# Substitutions in a nanobody against a Fido domain-containing protein

A surface that mixes hydrocarbon with charge poses a chemical problem: a binder must cover the nonpolar side chains without stranding the charged ones away from water or a partner. The largely helical site on this Fido domain-containing protein from Verrucomicrobiota was such a surface, with methionines and leucines alongside glutamates.

Target sequence: MNEPNWITKEECLAFHSMLIAHFGGSDGMRDEGKLDASLNRPKQQLYYEQATLLQLAATYASGIVKSHPFMDGNKRTGLMTCQLFLESNGYLFEASEEEAALQIIALADCRLSDEQLTQWLEANCSKK

Starting nanobody: EVQLVESGGGLVQAGGSLRLSCVASGIDIYYLIMAWYRQPPGNERDWVATIVGSLTEYADSVKGRFTVSRDNAKNTLYLQMNSLEPEDTATYYCWDLRHKIWGQGTLVTVSS

A model of the two together, with the target as the first chain:
């Protein structure tokens, strides 16, 4: 089994910077340690829990959205990180931006669990 | 081996249009953060545009005139340049963030 293409910190910071430039808000970091932890958790899940790519993607989103490492743009950055992780690992993301945003809002409000997000990704992403 | 090759440059009159291409080999550009830069004669490289997923951003000097896009089937990044001005004269480079590689560049000359 090949190791997946992880999202790097440099890439995630680039996602955030472009999202702030496009949508507005305060550029900057609130807690860099939480970003580091959020980007490391999927690696720990794969190594220790044998998680699926869809579970890892959900963990990227949940980590960034819930730990709030940035001043603004945490929801959008979490979603983009999740989506691009899946797409870089052979999945096609087939939901609209509006549908995906609703899932991320529910995640942020603790109305959606990581497991429920994973199930939604399974239904809305296809391999190849 | 990862490689980027730009093409589509040439001589064009002010007000004209050109479409630049950047063909990738050894990588899949759909999943990369990629950018266009340009280097005017005797000057430093200036950022032009960046694409991440479906999100694009442009330098103020080209906004509304240039459009970046990509074609996954051809593994190619495009820069559509409209309403060209003499100050757009430069060698244009594509760049990939993950591998930190540049293409060889393609020269665009805009005459008045």
């Amino acid at each position: 089994m090949n190791e997946p293409n992880w999202i790097t910190k440099e890439e995630c910071l680039a996602f955030h910077s472009m999202l702030i430039a496009h949508f507005g808000g305060s550029d900057g970091m609130r807690d860099e340690g939480k970003l580091d932890a959020s980007l490391n958790r999927p690696k720990q899940q794969l190594y220790y829990e044998q998680a699926t790519l869809l579970q890892l993607a959900a963990t990227y989103a949940s980590g960034i959205v819930k730990s709030h490492p940035f001043m603004d743009g945490n929801k959008r950055t979490g979603l983009m990180t999740c989506q691009l992780f899946l797409e870089s690992n052979g999945y096609l993301f087939e939901a609209s931006e509006e549908e995906a945003a609703l899932q991320i809002i529910a995640l942020a409000d603790c109305r959606l669990s990581d497991e429920q997000l994973t199930q939604w990704l399974e239904a809305n992403c296809s391999k190849k | 081996e990862v490689q980027l090759v730009e093409s589509g440059g040439g001589l064009v009159q002010a007000g004209g249009s050109l479409r630049l291409s950047c063909v990738a080999s050894g990588i899949d550009i759909y999943y990369l953060i990629m950018a266009w830069y340009r280097q005017p004669p005797g000057n430093e490289r200036d950022w032009v545009a960046t694409i991440v997923g479906s999100l694009t951003e442009y330098a103020d000097s080209v906004k509304g005139r240039f459009t970046v896009s990509r074609d996954n089937a051809k593994n190619t990044l495009y820069l559509q340049m409209n309403s060209l001005e003499p100050e757009d004269t430069a060698t244009y480079y594509c760049w990939d963030l993950r591998h930190k590689i540049w293409g060889q560049g393609t020269l665009v000359t805009v005459s008045s």

All structures and binding effects here were computed, and none was measured. Numbering is sequential along each chain, not by an antibody scheme, and residues belong to the nanobody unless marked as the target's.

Initially, CDR2 lay against target Phe15, Met18, Leu19, His22 and Met80, CDR3 met target Glu10 and Glu11, and CDR1 reached target Glu11, Phe15 and Glu87. Each candidate was made from, and compared with, the template, meaning the best design so far.

## Leucine 32 to histidine

Leu32 in CDR1 had no stable contact with the target. Its replacement was predicted to be deleterious. Histidine found no partner either, so the contacts did not explain the loss.

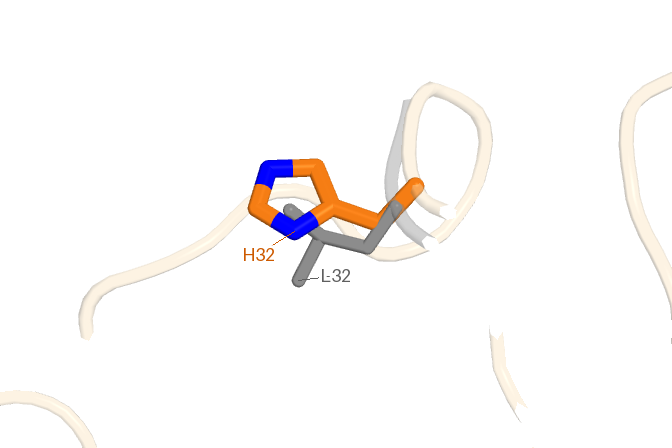
Leucine 32 (gray) to histidine (orange), with no target residue (blue in other close-ups) near enough to draw. Dashes in these pictures mark polar contacts in a single prediction; the text goes by what most predictions agree on, which may be fewer bonds.

## Tyrosine 30 to leucine, isoleucine 33 to threonine, threonine 50 to aspartate, leucine 55 to isoleucine

Tyr30 rested on target Glu87, Ile33 on target Glu11 and Phe15, and Thr50 on target Met18, while Leu55 spanned target Met18, Leu19, His22 and Met80. Computed binding went down sharply, and the candidate could not be placed reliably. A carboxylate beside methionine may have been costly, but no substitution was isolated.

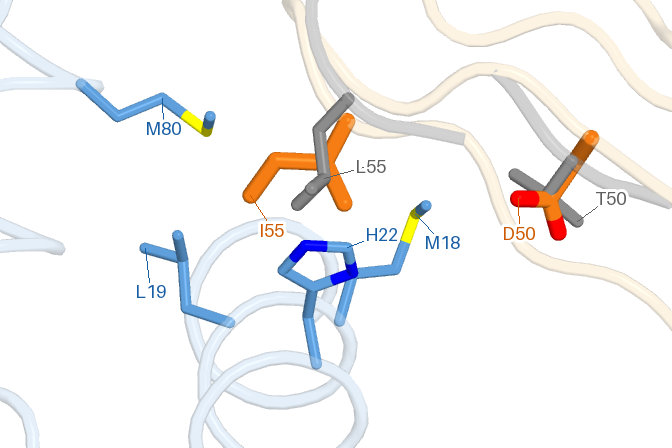
Leucine 55 to isoleucine and threonine 50 to aspartate, overlaid on the template's pose near target Met18, Leu19, His22 and Met80.

## Tyrosine 30 to lysine, tyrosine 31 to asparagine, glutamate 57 to histidine, arginine 98 to lysine

Tyr30 met target Glu87, and Tyr31 grazed target Ser88. Glu57 touched target Met18 and hydrogen-bonded to target His22, while Arg98 bonded to the target's Trp6 backbone and formed a salt bridge with its Glu11. The calculation strongly disfavored this candidate. No dependable binding mode emerged, perhaps because polar anchors in two loops changed together.

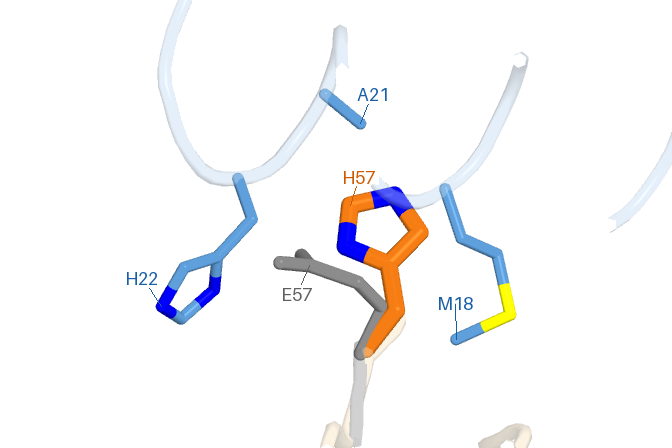
Glutamate 57 to histidine, overlaid on the template's pose near target Met18, Ala21 and His22.

## Glycine 53 to leucine

Gly53 in CDR2 only brushed target Leu84. The leucine candidate was predicted to bind more tightly and became the template. Leu53 packed against target Gln83 and Leu84, although Val52 left target Phe15. The added side chain probably buried nonpolar surface that glycine could not cover.

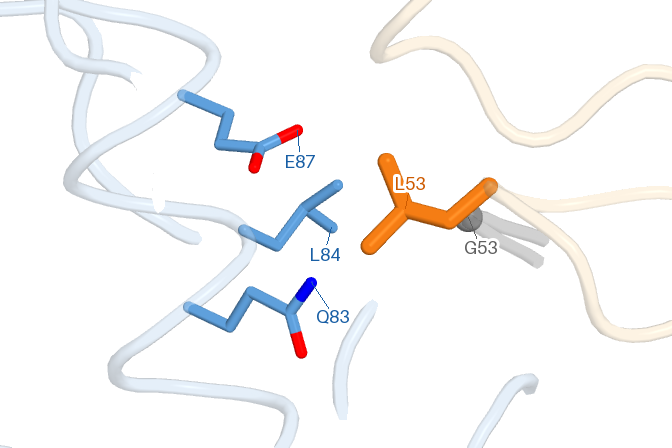
Glycine 53 to leucine, with target Gln83, Leu84 and Glu87.

## Leucine 97 to isoleucine

Leu97 in CDR3 lay across target Glu10 and Glu11. Its isomer was expected to reduce affinity. Ile97 retained only target Glu10, a loss of packing that apparently outweighed a new hydrogen bond from Tyr31 to target Lys128.

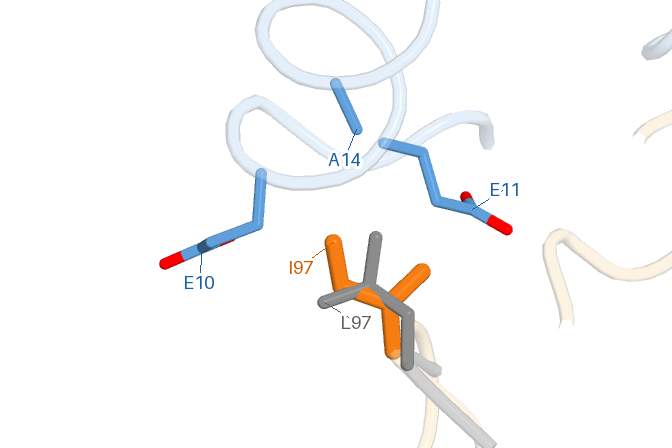
Leucine 97 to isoleucine, with target Glu10, Glu11 and Ala14.

## Tyrosine 30 to phenylalanine, leucine 53 to asparagine, leucine 55 to serine, glutamate 57 to serine

In this template, Tyr30 hydrogen-bonded to target Glu87 and Glu57 to target His22, while the leucines covered the patch around target Leu84 and Met18. The set was predicted to be highly deleterious and gave no credible complex. Small polar side chains probably left that patch uncovered, though lost hydrogen bonds could also have contributed.

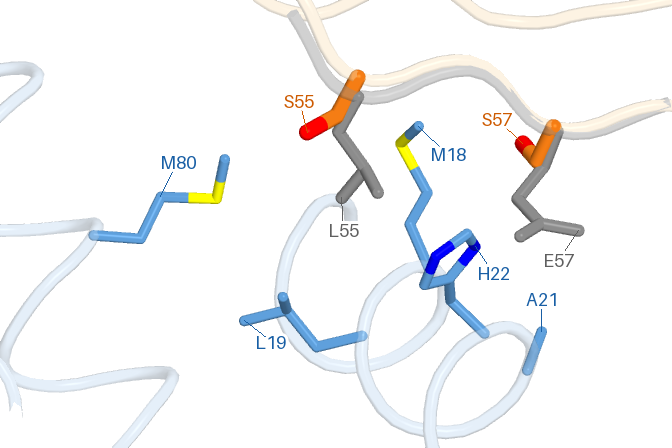
Leucine 55 to serine and glutamate 57 to serine, overlaid on the template's pose near target Met18, Leu19, Ala21, His22 and Met80.

## Tyrosine 30 to tryptophan, valine 52 to leucine, leucine 97 to aspartate, arginine 98 to phenylalanine

Tyr30 engaged target Glu87, and Val52 touched target Met18 and Leu84. Leu97 covered target Glu10 and Glu11, the latter paired with Arg98. This candidate was predicted to bind far more weakly, and its placement was uncertain. Removing a cation and adding an anion beside two glutamates plausibly caused repulsion, although the larger residues at 30 and 52 may also have interfered.

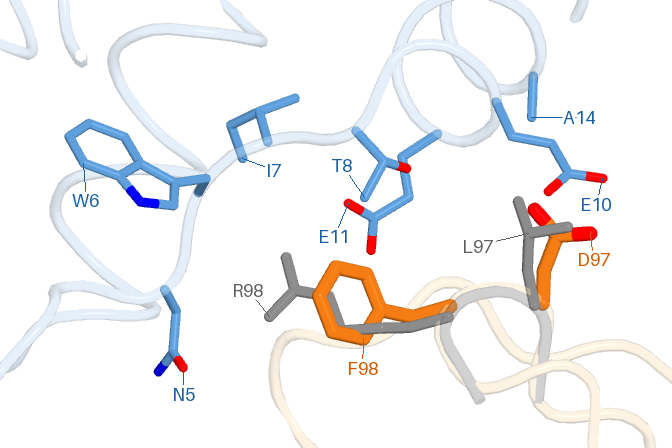
Arginine 98 to phenylalanine and leucine 97 to aspartate, overlaid on the template's pose near target Trp6, Glu10 and Glu11.

## Tyrosine 31 to glycine, threonine 50 to tryptophan, isoleucine 51 to phenylalanine, leucine 53 to glycine

Tyr31 touched target Ser88, and Leu53 target Gln83 and Leu84. Thr50 and, marginally, Ile51 met target Met18. The combination was predicted to be roughly neutral and was not kept. Both glycines made only glancing contact, Phe51 made no lasting one, and Trp50 stayed on target Met18. Elsewhere, Glu57 left target Ala21 and Tyr30 gained target Leu92. That gain, or the larger tryptophan, may have offset the losses.

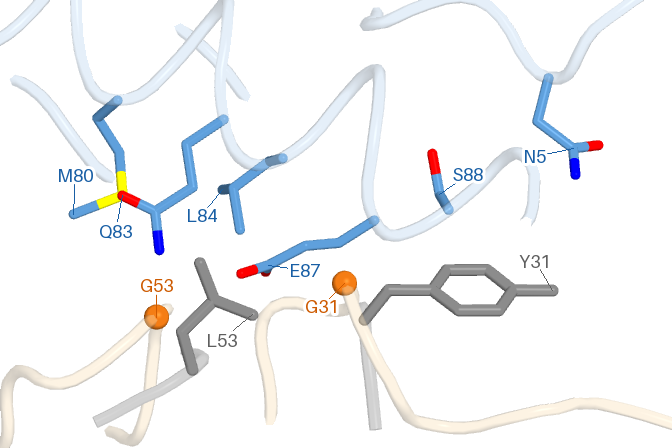
Tyrosine 31 to glycine and leucine 53 to glycine, with target Gln83, Leu84, Glu87 and Ser88.

## Leucine 97 to tryptophan

Leu97 packed against target Glu10 and Glu11. With tryptophan there, computed binding went down steeply. Trp97 touched target Ala14 instead, and Lys100 gained packing against target Glu10. The indole was probably too large for leucine's place on the glutamates.

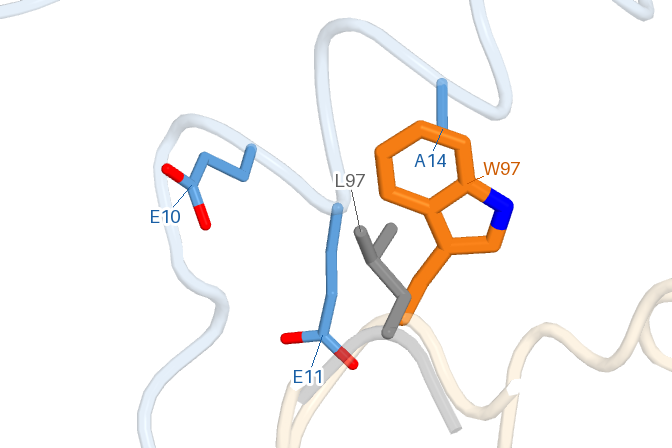
Leucine 97 to tryptophan, with target Glu10, Glu11 and Ala14.

## Isoleucine 33 to valine, threonine 56 to isoleucine, glutamate 57 to aspartate, leucine 97 to valine

Ile33 touched target Glu11, and Leu97 target Glu10 and Glu11. Thr56 skimmed target Met18 and His22, while Glu57 contacted both and target Ala21. Together the substitutions were expected to enhance affinity, and all were carried forward.

Both valines preserved their predecessors' contacts. Asp57 kept only target Met18, but the Ile56 backbone took over hydrogen bonding to target His22. Tyr31 also bonded to target Lys128, and Val52 reached target Met80. Shorter side chains may have let the loops settle closer, though no single substitution could be credited.

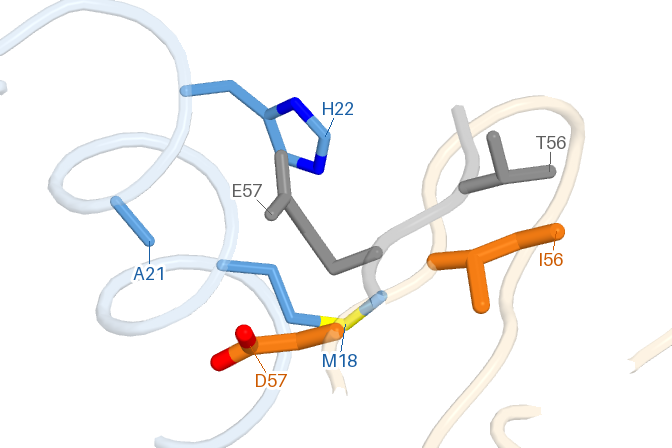
Glutamate 57 to aspartate and threonine 56 to isoleucine, with target Met18, Ala21 and His22.

## Leucine 32 to alanine, valine 33 to isoleucine, valine 52 to isoleucine, leucine 55 to phenylalanine

Val33 and, faintly, Leu32 met target Glu11, while Val52 and Leu55 shared target Met18 and Met80, among other partners. The candidate was heavily disfavored by the calculation and had no well-defined orientation. Enlarging three interface side chains may have overfilled the available space.

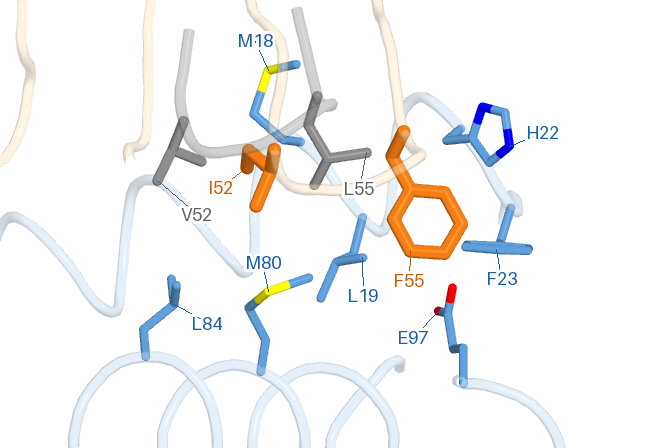
Leucine 55 to phenylalanine and valine 52 to isoleucine, with target Met18, Leu19, His22, Met80 and Leu84.

## Leucine 55 to isoleucine

Leu55 nestled among target Met18, Leu19, His22 and Met80. This substitution alone was expected to reduce affinity greatly. Ile55 held the methionines but lost target Leu19 and His22, and Val52 lost target Met80. Because the isomers are similarly hydrophobic, leucine's branching farther from the backbone probably supplied the necessary shape.

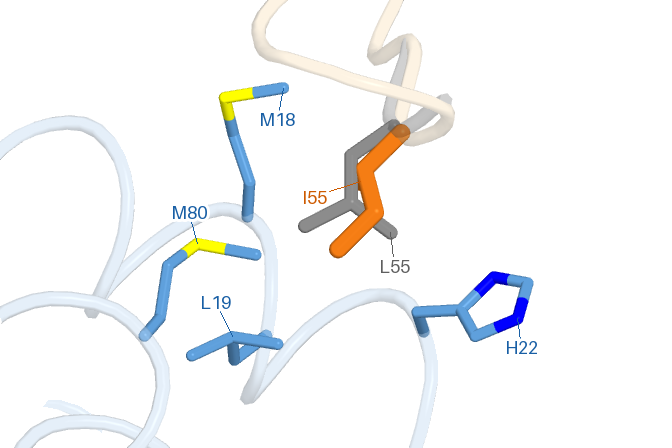
Leucine 55 to isoleucine, with target Met18, Leu19, His22 and Met80.

## Tyrosine 30 to arginine

By this stage, Tyr30 in CDR1 had no persistent target contact. Arginine was predicted to be beneficial and entered the template. It also lacked a steady partner, and Val52 lost target Met80, so the contacts did not account for the gain. Longer-range attraction to the acidic surface was one possibility.

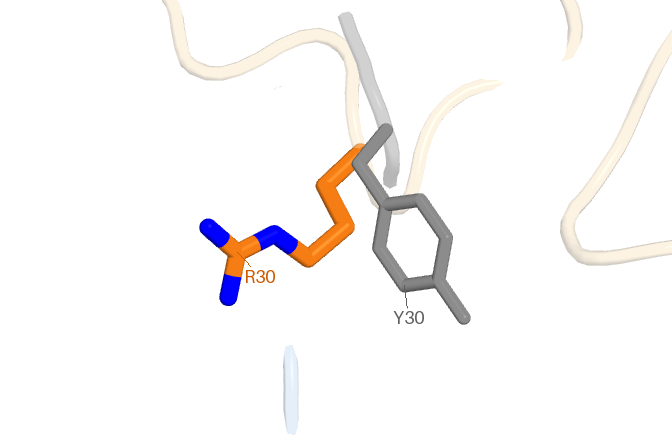
Tyrosine 30 to arginine, with no target residue near enough to draw.

## Serine 54 to lysine

Ser54 in CDR2 made no regular contact with the target. Computed binding was essentially unchanged, and the template was retained. Lys54 likewise stayed free, and the bond from Ile56 to target His22 disappeared. Extra positive charge apparently did not help everywhere.

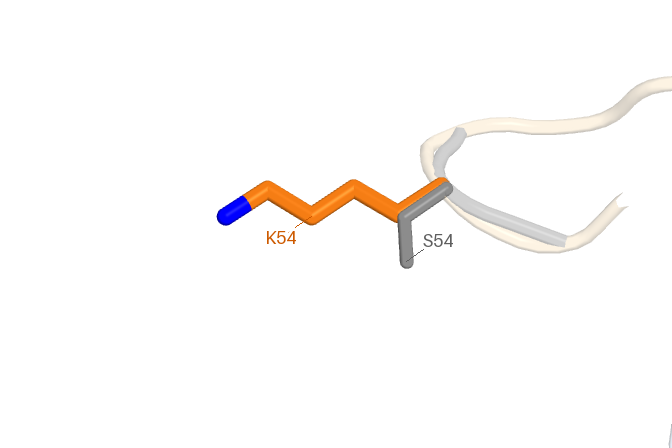
Serine 54 to lysine, with no target residue close enough to show.

## Leucine 53 to isoleucine

Leu53 leaned on target Leu84. The isoleucine candidate was predicted to bind more weakly. That contact survived, but the Ile56 backbone lost target His22. Since the same loss had been tolerated with Lys54, an awkward fit of the β-branched side chain may have mattered more.

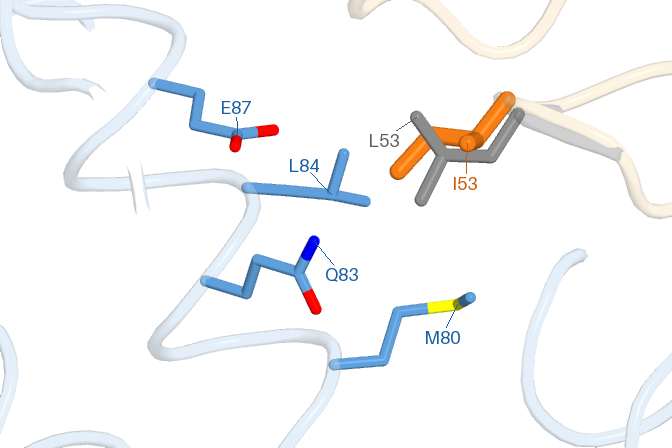
Leucine 53 to isoleucine, with target Met80, Gln83, Leu84 and Glu87.

## Tyrosine 31 to asparagine, valine 33 to isoleucine, isoleucine 56 to methionine, arginine 98 to isoleucine

Tyr31 engaged target Glu87 and Lys128, Val33 target Glu11, and the Ile56 backbone target His22. Arg98 paired with target Glu11 and hydrogen-bonded to target Ser88. The predicted effect was severely deleterious, with no trustworthy complex. Losing the polar contacts of Arg98 and Tyr31 was a likely, though unisolated, cause.

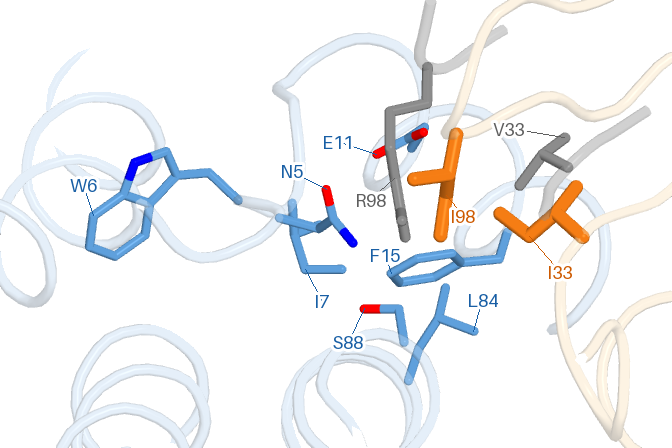
Arginine 98 to isoleucine and valine 33 to isoleucine, with target Trp6, Glu11, Phe15 and Ser88.

## Tyrosine 31 to phenylalanine, aspartate 57 to asparagine, valine 97 to proline, arginine 98 to lysine

Tyr31 bonded to target Lys128, and Arg98 to target Glu11 and Ser88. Asp57 touched target Met18, and Val97 target Glu10 and Glu11. Computed binding went down substantially. Lys98 preserved the salt bridge and Asn57 bonded to the target's Met18 backbone, but the hydrogen bonds to target Lys128 and Ser88 vanished, and Pro97 scarcely reached target Glu10. Those losses, or proline's constraint on CDR3, may have been responsible.

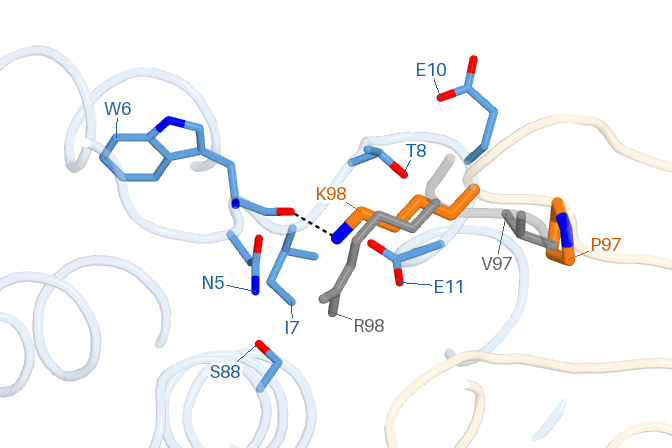
Arginine 98 to lysine and valine 97 to proline, with target Trp6, Thr8, Glu10, Glu11 and Ser88.

## The resulting design

The best design combined glycine 53 to leucine, isoleucine 33 to valine, threonine 56 to isoleucine, glutamate 57 to aspartate, leucine 97 to valine and tyrosine 30 to arginine. It was predicted to bind far more tightly than the starting nanobody, through a confidently modelled interface.

Final nanobody: EVQLVESGGGLVQAGGSLRLSCVASGIDIRYLVMAWYRQPPGNERDWVATIVLSLIDYADSVKGRFTVSRDNAKNTLYLQMNSLEPEDTATYYCWDVRHKIWGQGTLVTVSS

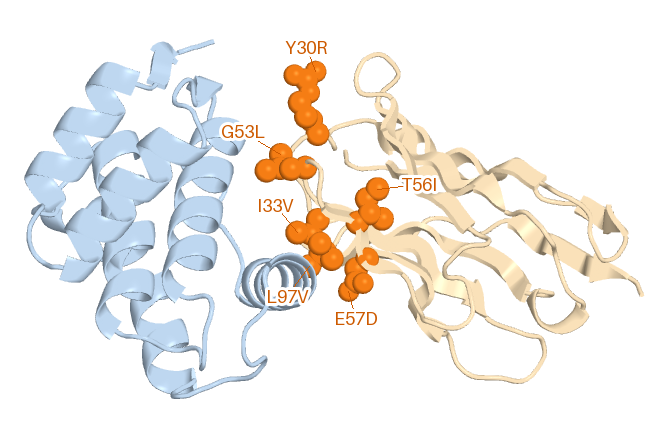
The final complex, with the target pale blue, the nanobody pale orange and the substituted side chains as orange spheres.

The predictions favored closely fitted aliphatic side chains in CDR2: Leu55 against target Met18, Leu19 and His22, Leu53 against target Leu84, and Val52 bridging target Met18 and Leu84. Favored designs surrounded this core with polar contacts, from Arg98 to target Glu11 and Ser88, Lys100 to target Glu10, Tyr31 to target Lys128, and the Ile56 backbone to target His22. Arginine was preferred to tyrosine at 30, whereas Val33, Ile56, Asp57 and Val97 were supported only as a group.

The predictions argued against isoleucine at 53, 55 or 97, tryptophan at 97 and histidine at 32. Less directly, the combined substitutions warned against making the CDR2 core polar or bulkier, and against replacing Arg98.